The target is a DUF3024 domain-containing protein from Gammaproteobacteria.

Target sequence: MTVSKLEEMSDRIELAHQRVQKDFQDINPVVGLSRKMRDIGYDVDVIMIDCHSTKRRIILLLHDDSPNTVRYQFAFLDKDPGDQYEDISHQELSEQMLYDWMVSYFSKTNL

Starting nanobody, numbered sequentially along the chain: DVQLQASGGGSVQAGGSLRLSCVASQNISIFVELGWYRQVPGSQRERVALIAGDNAYYAGSVEGRFTISRDNAKNSIYLQMNNLKPEDSAVYYCRARLTRSYWGQGTQVTVSS

Predicted structure:
């Protein structure tokens, strides 16, 4: 069940990422998954979607205790993310919304 | 700091319409998310409508009845609420987010049967 929720989100991110790369030559984010928090006792997977040209990062947290909720933050590669997380339903965070987030957050250069 | 000023709330009978407005103190084009949330006392604030990029997203309970829009020239975000129901009664808050969230002060909507 927990692996299923992570696999579903990873699949949506992969599809959104492919669409972003097809639609925008200058947006090429790198997606990473970290399960290393489990090594220090936290039951959470961390997905990072990184745009190196803008130094921007989207962070998703998938907690075992809240499998139907994703915590997310729009952050930076070169700064600590802080505690500006918000919740969205796992079901609501669709491929289309992930695409929209990537395009919007990684296309703005005024920061 | 960004300031948001919400307005347009009021009392209306079921089936009626209201349009909420939210004016930002700076250019709203820099935000990733623009949205409207609502809260009844004793409950968590719930997302009603959201603009991400060029697309709008709605809670199921309001889809087809509410429309979120933006006017960048006026630094304004709108929520058109049609076919209002008593369960839509709440304080409505506008929100703009880049890395942190900025919230309006809220505007009360009361729908009587």
């Amino acid at each position: 069940m927990t692996v299923s929720k992570l696999e579903e989100m990873s699949d949506r991110i992969e599809l959104a990422h492919q669409r972003v790369q097809k639609d925008f030559q200058d947006i090429n984010p790198v997606v990473g998954l970290s399960r290393k928090m489990r090594d220090i006792g936290y039951d959470v997977d961390v997905i990072m979607i990184d745009c190196h040209s803008t130094k921007r990062r989207i962070i998703l947290l998938l907690h075992d205790d809240s499998p139907n909720t994703v915590r997310y933050q729009f952050a930076f590669l070169d700064k600590d993310p802080g505690d500006q997380y918000e919740d969205i339903s796992h079901q609501e965070l669709s491929e289309q919304m992930l695409y929209d987030w990537m395009v919007s957050y990684f296309s703005k250069t005024n920061l | 700091d960004v300031q948001l000023q919400a307005s347009g709330g009021g009392s209306v009978q079921a089936g009626g319409s209201l349009r909420l407005s939210c004016v930002a103190s700076q250019n709203i084009s820099i935000f990733v998310e623009l949205g409207w949330y609502r809260q009844v006392p004793g409950s968590q604030r719930e997302r009603v409508a959201l603009i991400a990029g060029d697309n709008a997203y709605y809670a199921g309970s309001v889809e087809g009845r509410f429309t979120i829009s933006r006017d960048n020239a006026k630094n304004s975000i709108y929520l058109q609420m049609n076919n209002l129901k008593p369960e839509d009664s709440a304080v409505y808050y506008c929100r703009a987010r880049l890395t942190r969230s900025y919230w309006g002060q809220g505007t009360q909507v009361t729908v009587s049967s």

The structures and binding effects described here may be plausible, but all are computed rather than measured.

## Position 30 in CDR1

The first design, p.Ile30Ser, comes out ahead in the prediction and becomes the current lead. Ile30 only grazes the target's Asn110, while serine has no lasting partner, and the binder's Arg100 loses its contact with target Gln84. These contacts do not explain the gain.

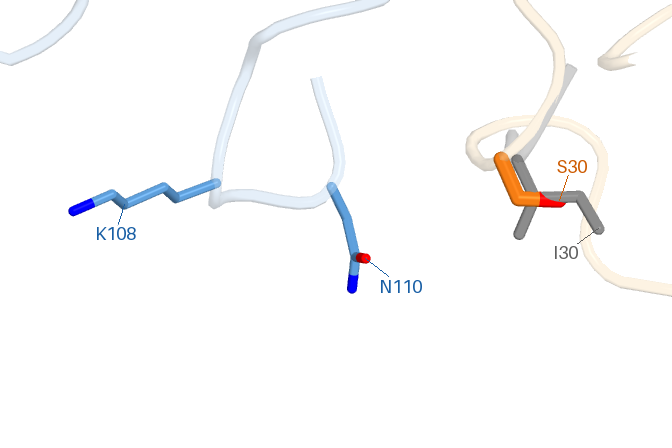
The p.Ile30Ser substitution, with the old side chain in gray, the new one in orange and target Lys108 and Asn110 in blue. The close-ups each come from a single predicted structure, whose polar contacts are dashed; some don't hold up in repeat predictions, and the text doesn't count them.

## Valine at 53

In CDR2, p.Gly53Val is predicted to be harmful. Glycine lies just within reach of the target's helical residues Asp100 and Ser104, and with valine no reliable binding pose emerges. A branched, nonpolar side chain may fit poorly beside this polar pair.

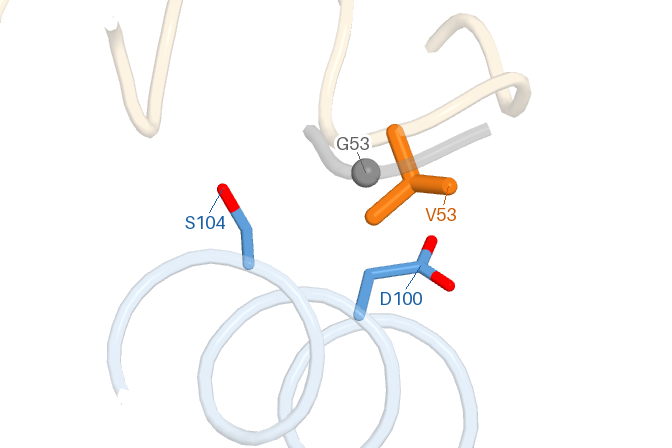
A close-up of p.Gly53Val with target Asp100 and Ser104.

## Isoleucine at 32, proline at 97

The pair p.Val32Ile + p.Arg97Pro comes out far behind in the prediction. In the current lead, Val32 rests on target Phe74 and Tyr105. Arg97, in CDR3, lies against target Phe74 and Glu86, forms a salt bridge with that glutamate and hydrogen-bonds to the Gln84 backbone. The variant cannot be placed with confidence. Proline could distort the loop, but the two substitutions are not tested separately.

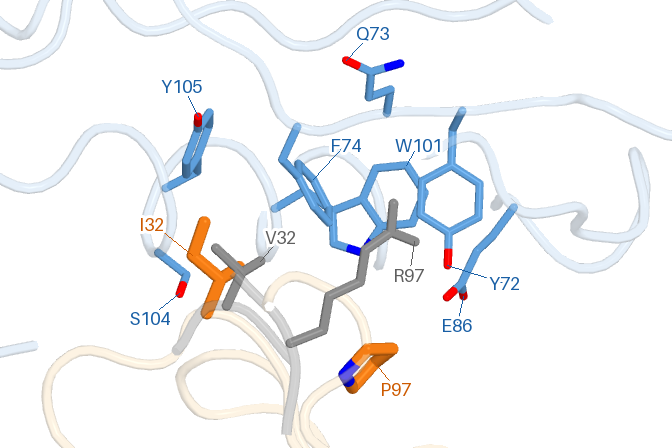
The p.Val32Ile + p.Arg97Pro variant laid onto the earlier pose, with target Phe74, Glu86 and Tyr105.

## Asparagine at 53

The substitution p.Gly53Asn is predicted to be helpful, and it joins Ser30 in the current lead. Where glycine hardly reaches the target, asparagine hydrogen-bonds to target Asp100 and nestles against Asp100 and Val103. Its amide can donate a hydrogen bond to a carboxylate, which may be why it suits a site where valine does not.

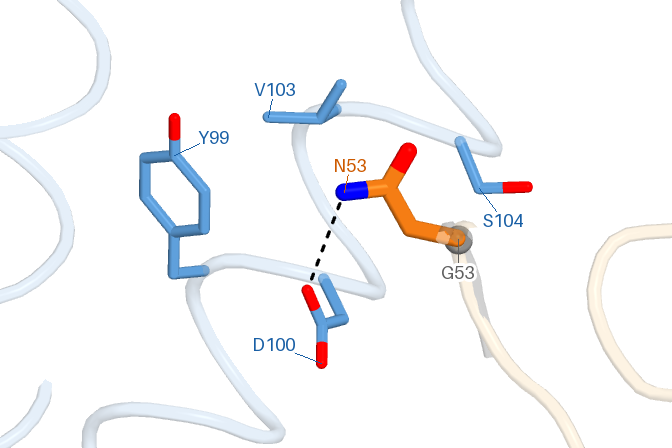
A view of p.Gly53Asn with target Asp100, Val103 and Ser104.

## Position 99 in CDR3

With p.Thr99His, the design falls behind in the prediction. Both side chains lean on target Phe76, so the contact changes lie elsewhere. Binder Asn53 gains a backbone hydrogen bond to target Ser104. Binder Glu33 escapes the like charge of target Glu86, but loses its hydrogen bond to Tyr72 and its contact with Phe74. Those losses may outweigh the gains.

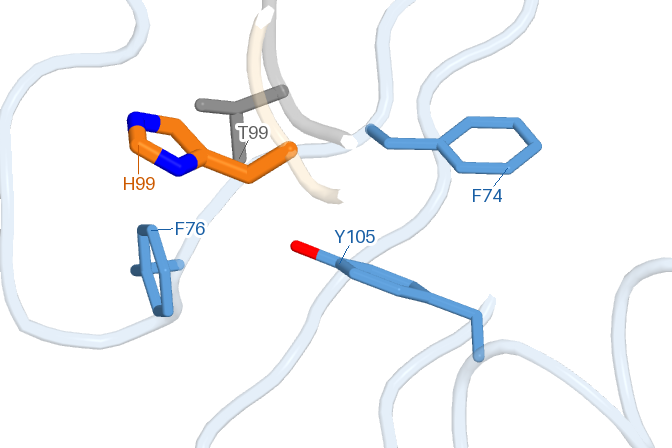
The p.Thr99His site with target Phe74, Phe76 and Tyr105.

## Lysine at 57

Back in CDR2, p.Tyr57Lys is predicted to be severely damaging. Tyr57 lies against target Met97 and hydrogen-bonds to Asp100 and to the backbone of Gln96 and Met97. Lysine yields no convincing complex, which suggests that a positive charge near the aspartate cannot stand in for a rigid ring with a polar tip.

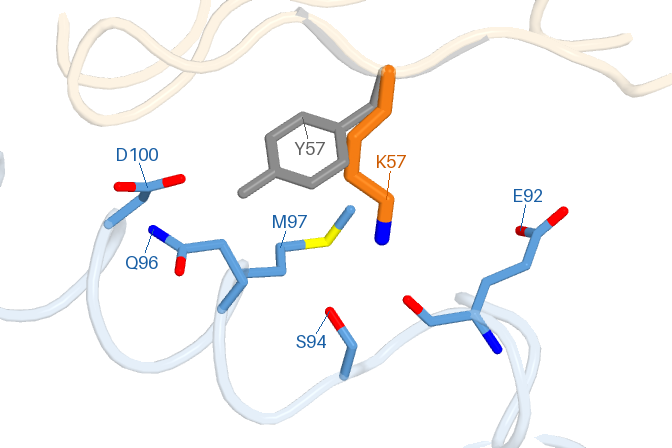
The p.Tyr57Lys variant overlaid on the earlier pose, with target Gln96, Met97 and Asp100.

## Phenylalanine at 57

The substitution p.Tyr57Phe lands far behind the current lead in the prediction. Phenylalanine keeps the ring that rests on target Met97 and lacks only the hydroxyl, yet the pose becomes uncertain. Tyrosine's hydrogen bonding to the target helix therefore looks central to its role.

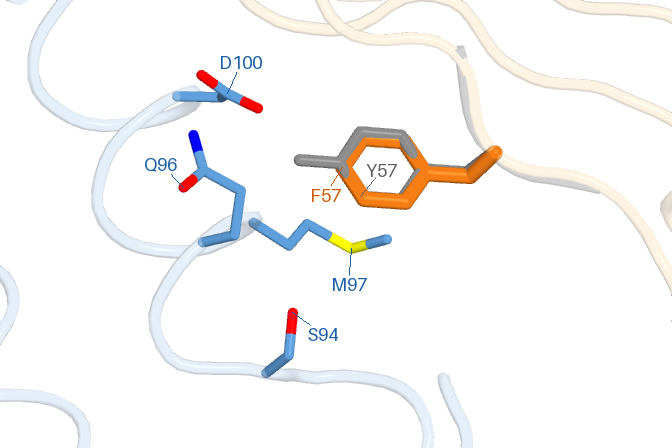
The p.Tyr57Phe variant placed on the earlier pose, beside target Gln96, Met97 and Asp100.

## Positions 55 and 57

Together, p.Asn55Phe + p.Tyr57Asn are predicted to be very harmful. Both original residues hydrogen-bond to target Asp100, and no trustworthy pose is found without them. Given the single substitutions at 57, losing the tyrosine could be enough, so the effect of Phe55 remains unknown.

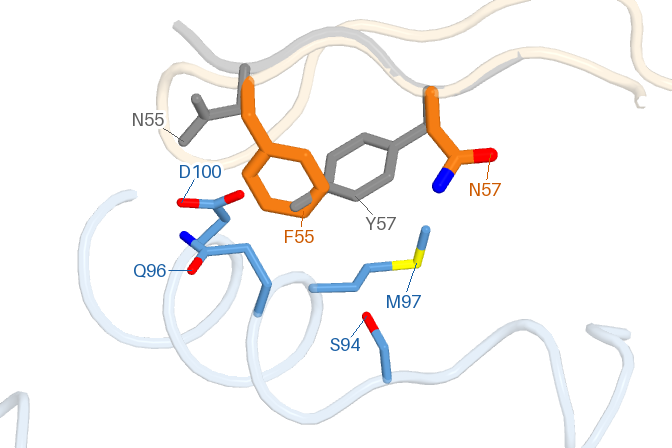
The p.Asn55Phe + p.Tyr57Asn variant superimposed on the earlier pose, with target Met97 and Asp100.

## Positions 52 and 53

The prediction puts p.Ala52Ser + p.Asn53Arg behind the current lead. Serine, like alanine, only brushes target Asp100 and Trp101. Arginine stays against target Asp100 and Val103, exchanging asparagine's hydrogen bond for a salt bridge.

Binder Val32, Glu33 and Thr99 gain some packing, but Glu33 loses its hydrogen bond to target Trp101, and Tyr57 its bond to the target's Gln96 backbone. The pair may shift the interface enough to cancel any benefit from the salt bridge.

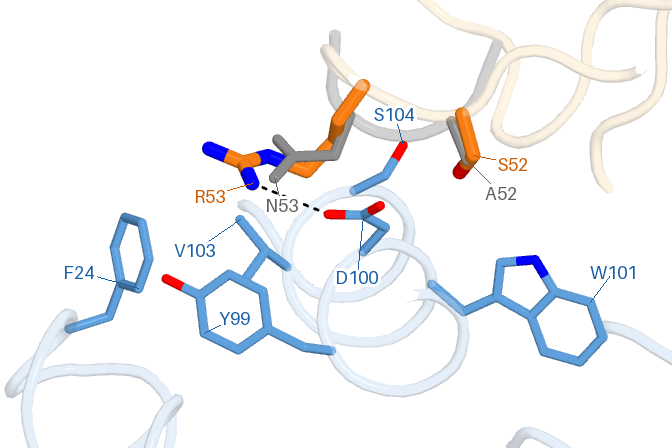
A close-up of p.Ala52Ser + p.Asn53Arg with target Asp100, Trp101 and Val103.

## Asparagine at 52

On its own, p.Ala52Asn is predicted to be damaging. Asparagine reaches further than alanine, pressing on target Asp100 and hydrogen-bonding to Ser104, while binder Thr99 picks up target Tyr105. As in the His99 design, however, binder Glu33 loses its hold on target Tyr72 and Phe74 as it leaves Glu86. A local gain seems to carry a cost in another loop.

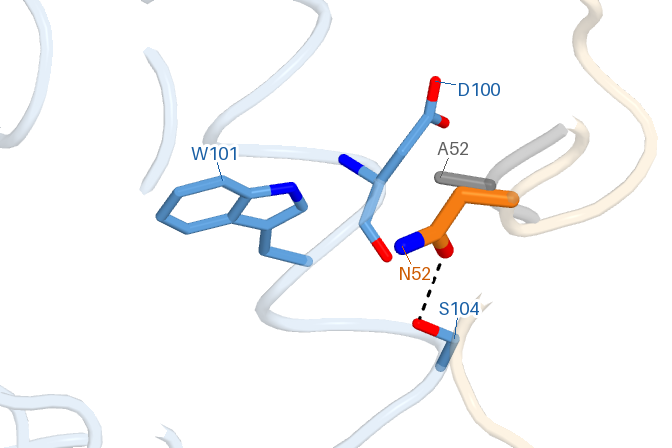
The p.Ala52Asn site with target Asp100, Trp101 and Ser104.

## Positions 98 and 101

The CDR3 design p.Leu98Val + p.Ser101Tyr comes out behind in the prediction. Valine keeps leucine's contact with target Tyr105. Tyrosine gives up serine's hydrogen bond to target Glu86, instead resting on Gln84 and bonding to its backbone. Binder Arg97 loses its own bond to that backbone and its packing against Glu86, so the ring may be displacing it.

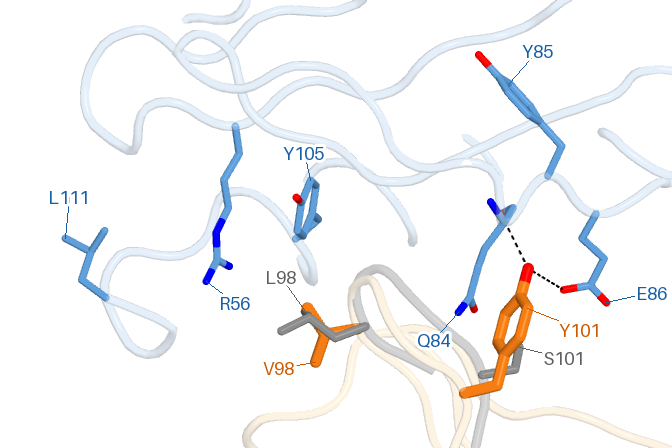
A view of p.Leu98Val + p.Ser101Tyr with target Gln84, Glu86 and Tyr105.

## Phenylalanine at 97

The single substitution p.Arg97Phe is predicted to be highly damaging. Phenylalanine cannot reproduce arginine's polar links to target Gln84 and Glu86, and its rigid ring may fit badly beside Phe74. With no dependable pose, this design cannot distinguish lost bonds from poor shape.

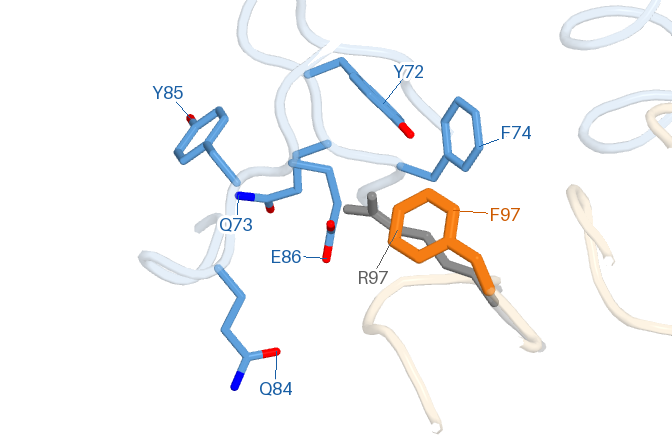
The p.Arg97Phe site with target Phe74, Gln84 and Glu86.

## Position 33 in CDR1

Shortening a side chain with p.Glu33Asp is predicted to be tolerated, with no clear change, and the current lead keeps glutamate. Aspartate retains the hydrogen bond to target Trp101, drops the contacts with Tyr72 and Phe74, and avoids the negative charge of Glu86. Others may compensate: binder Arg95 and Arg97 now engage target Tyr72, and the Val32 backbone bonds to target Ser104.

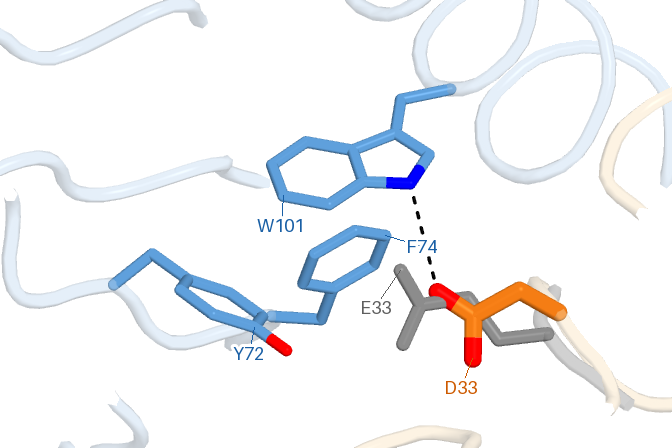
A close-up of p.Glu33Asp with target Tyr72, Phe74 and Trp101.

## Position 100 in CDR3

The p.Arg100Tyr design comes out about level in the prediction and is not carried forward. In the current lead, Arg100 is back against target Gln84, and tyrosine makes the same contact. The positive charge appears unnecessary here.

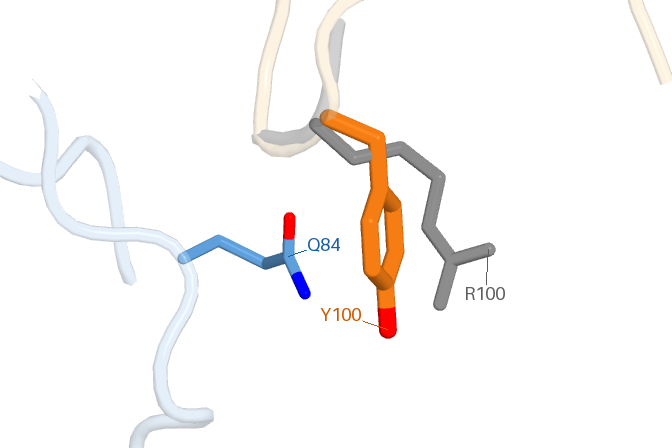
The p.Arg100Tyr site beside target Gln84.

## Isoleucine at 32, lysine at 97

The combination p.Val32Ile + p.Arg97Lys is predicted to be harmful. Isoleucine keeps valine's contacts and adds target Ser104. Lysine preserves the packing and the salt bridge to target Glu86 and also reaches Tyr72, but loses the hydrogen bond to the Gln84 backbone. These contacts offer no clear explanation, and either substitution could be responsible.

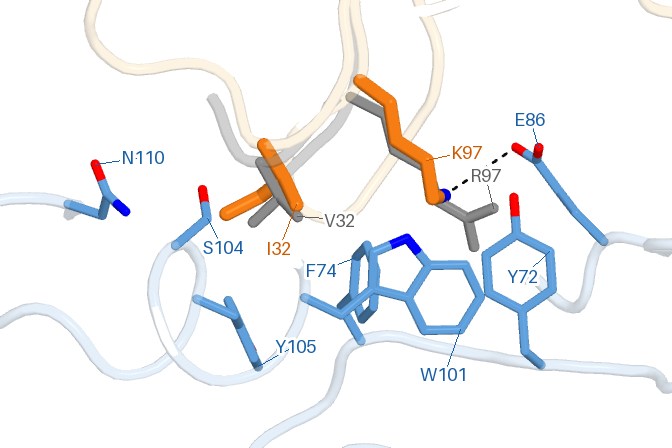
A view of p.Val32Ile + p.Arg97Lys with target Tyr72, Phe74, Glu86 and Ser104.

## Positions 57 and 97

With p.Tyr57Gln + p.Arg97Ile, the design drops far behind in the prediction. It alters both the tyrosine that grips the target helix and the arginine that pairs with target Glu86, and no pose is well supported. Since losing Tyr57 alone is so costly, this says little about isoleucine at 97.

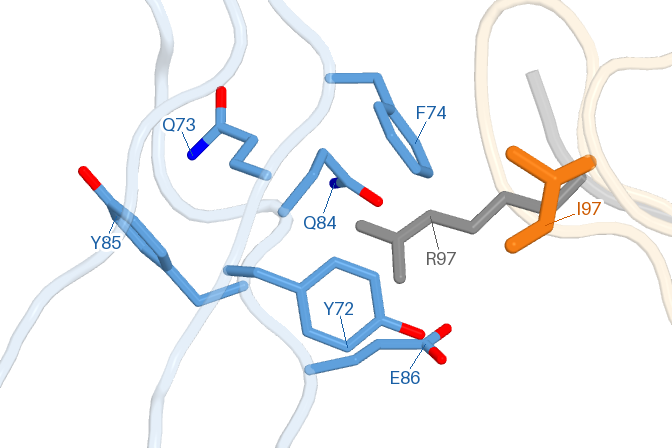
The p.Arg97Ile substitution, with the variant laid onto the earlier pose, near target Phe74, Gln84 and Glu86.

## Tryptophan at 30

In CDR1, p.Ser30Trp is predicted to be strongly harmful. Serine skims target Lys108 in the current lead, and tryptophan makes only glancing contact with target Arg56 and Lys108. Such faint contacts do not account for the large drop. Serine also beats isoleucine here, so the loop may prefer a small or polar residue.

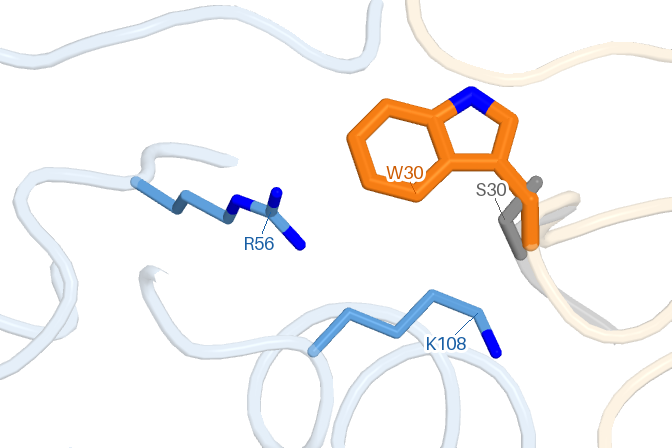
The p.Ser30Trp site with target Arg56 and Lys108.

## Positions 52 and 97

The design p.Ala52Val + p.Arg97Leu comes out far ahead in the prediction and becomes the current lead. Valine sits against target Asp100 and Trp101, which alanine scarcely reaches. Leucine gives up arginine's salt bridge and backbone hydrogen bond, but stays against target Phe74 and Glu86 and adds Tyr72. Binder Glu33 shifts its packing from target Phe74 to Tyr72 and is no longer close to Glu86.

Better nonpolar packing against the target's aromatic rings is a plausible cause, though neither substitution can be credited alone. At least alongside Val52, position 97 does not need a salt bridge.

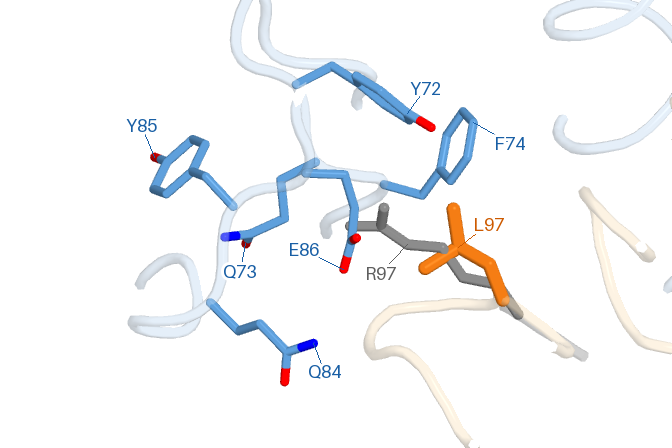
A close-up of p.Arg97Leu with target Tyr72, Phe74 and Glu86.

## What this target wants

The best design overall carries p.Ile30Ser + p.Ala52Val + p.Gly53Asn + p.Arg97Leu. It comes out far ahead of the starting nanobody in the prediction, with a confidently modelled interface.

Final sequence: DVQLQASGGGSVQAGGSLRLSCVASQNISSFVELGWYRQVPGSQRERVALIVNDNAYYAGSVEGRFTISRDNAKNSIYLQMNNLKPEDSAVYYCRALLTRSYWGQGTQVTVSS

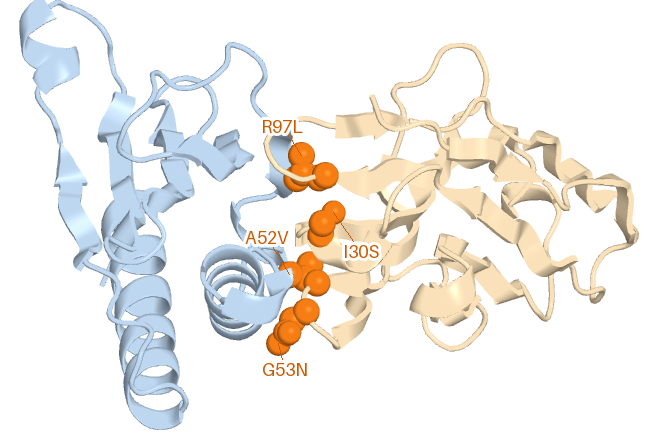
The whole final complex, with the target in pale blue, the binder in pale orange and the side chains that differ from the start as orange spheres.

Against the target helix, the predictions favor a cluster of hydrogen-bond donors around Asp100, supplied by binder Asn53, Asn55 and Tyr57. The evidence is strongest for Tyr57, where even removing the hydroxyl is very costly.

Against the target's aromatic patch of Tyr72, Phe74, Trp101 and Tyr105, they favor medium-sized aliphatic side chains: binder Val32, Leu98 and the jointly introduced Val52 and Leu97. Either glutamate or aspartate at binder position 33 supplies a hydrogen bond to target Trp101.

Around this core, the final model has binder Arg95 and Ser101 engaging target Glu86, Thr99 on target Phe76, and framework Arg47 touching target Ile88 and forming a salt bridge with Glu92. Neither of these arginines is varied, so their importance is untested. Binder position 100 accepts arginine or tyrosine.

On the binder, the predictions argue against replacing Tyr57, and against bulk at 30, asparagine at 52, valine at 53, phenylalanine at 97 and histidine at 99. They tend to favor new contacts that fit in while leaving the hydrogen bonds to the target's helix and Tyr72 intact.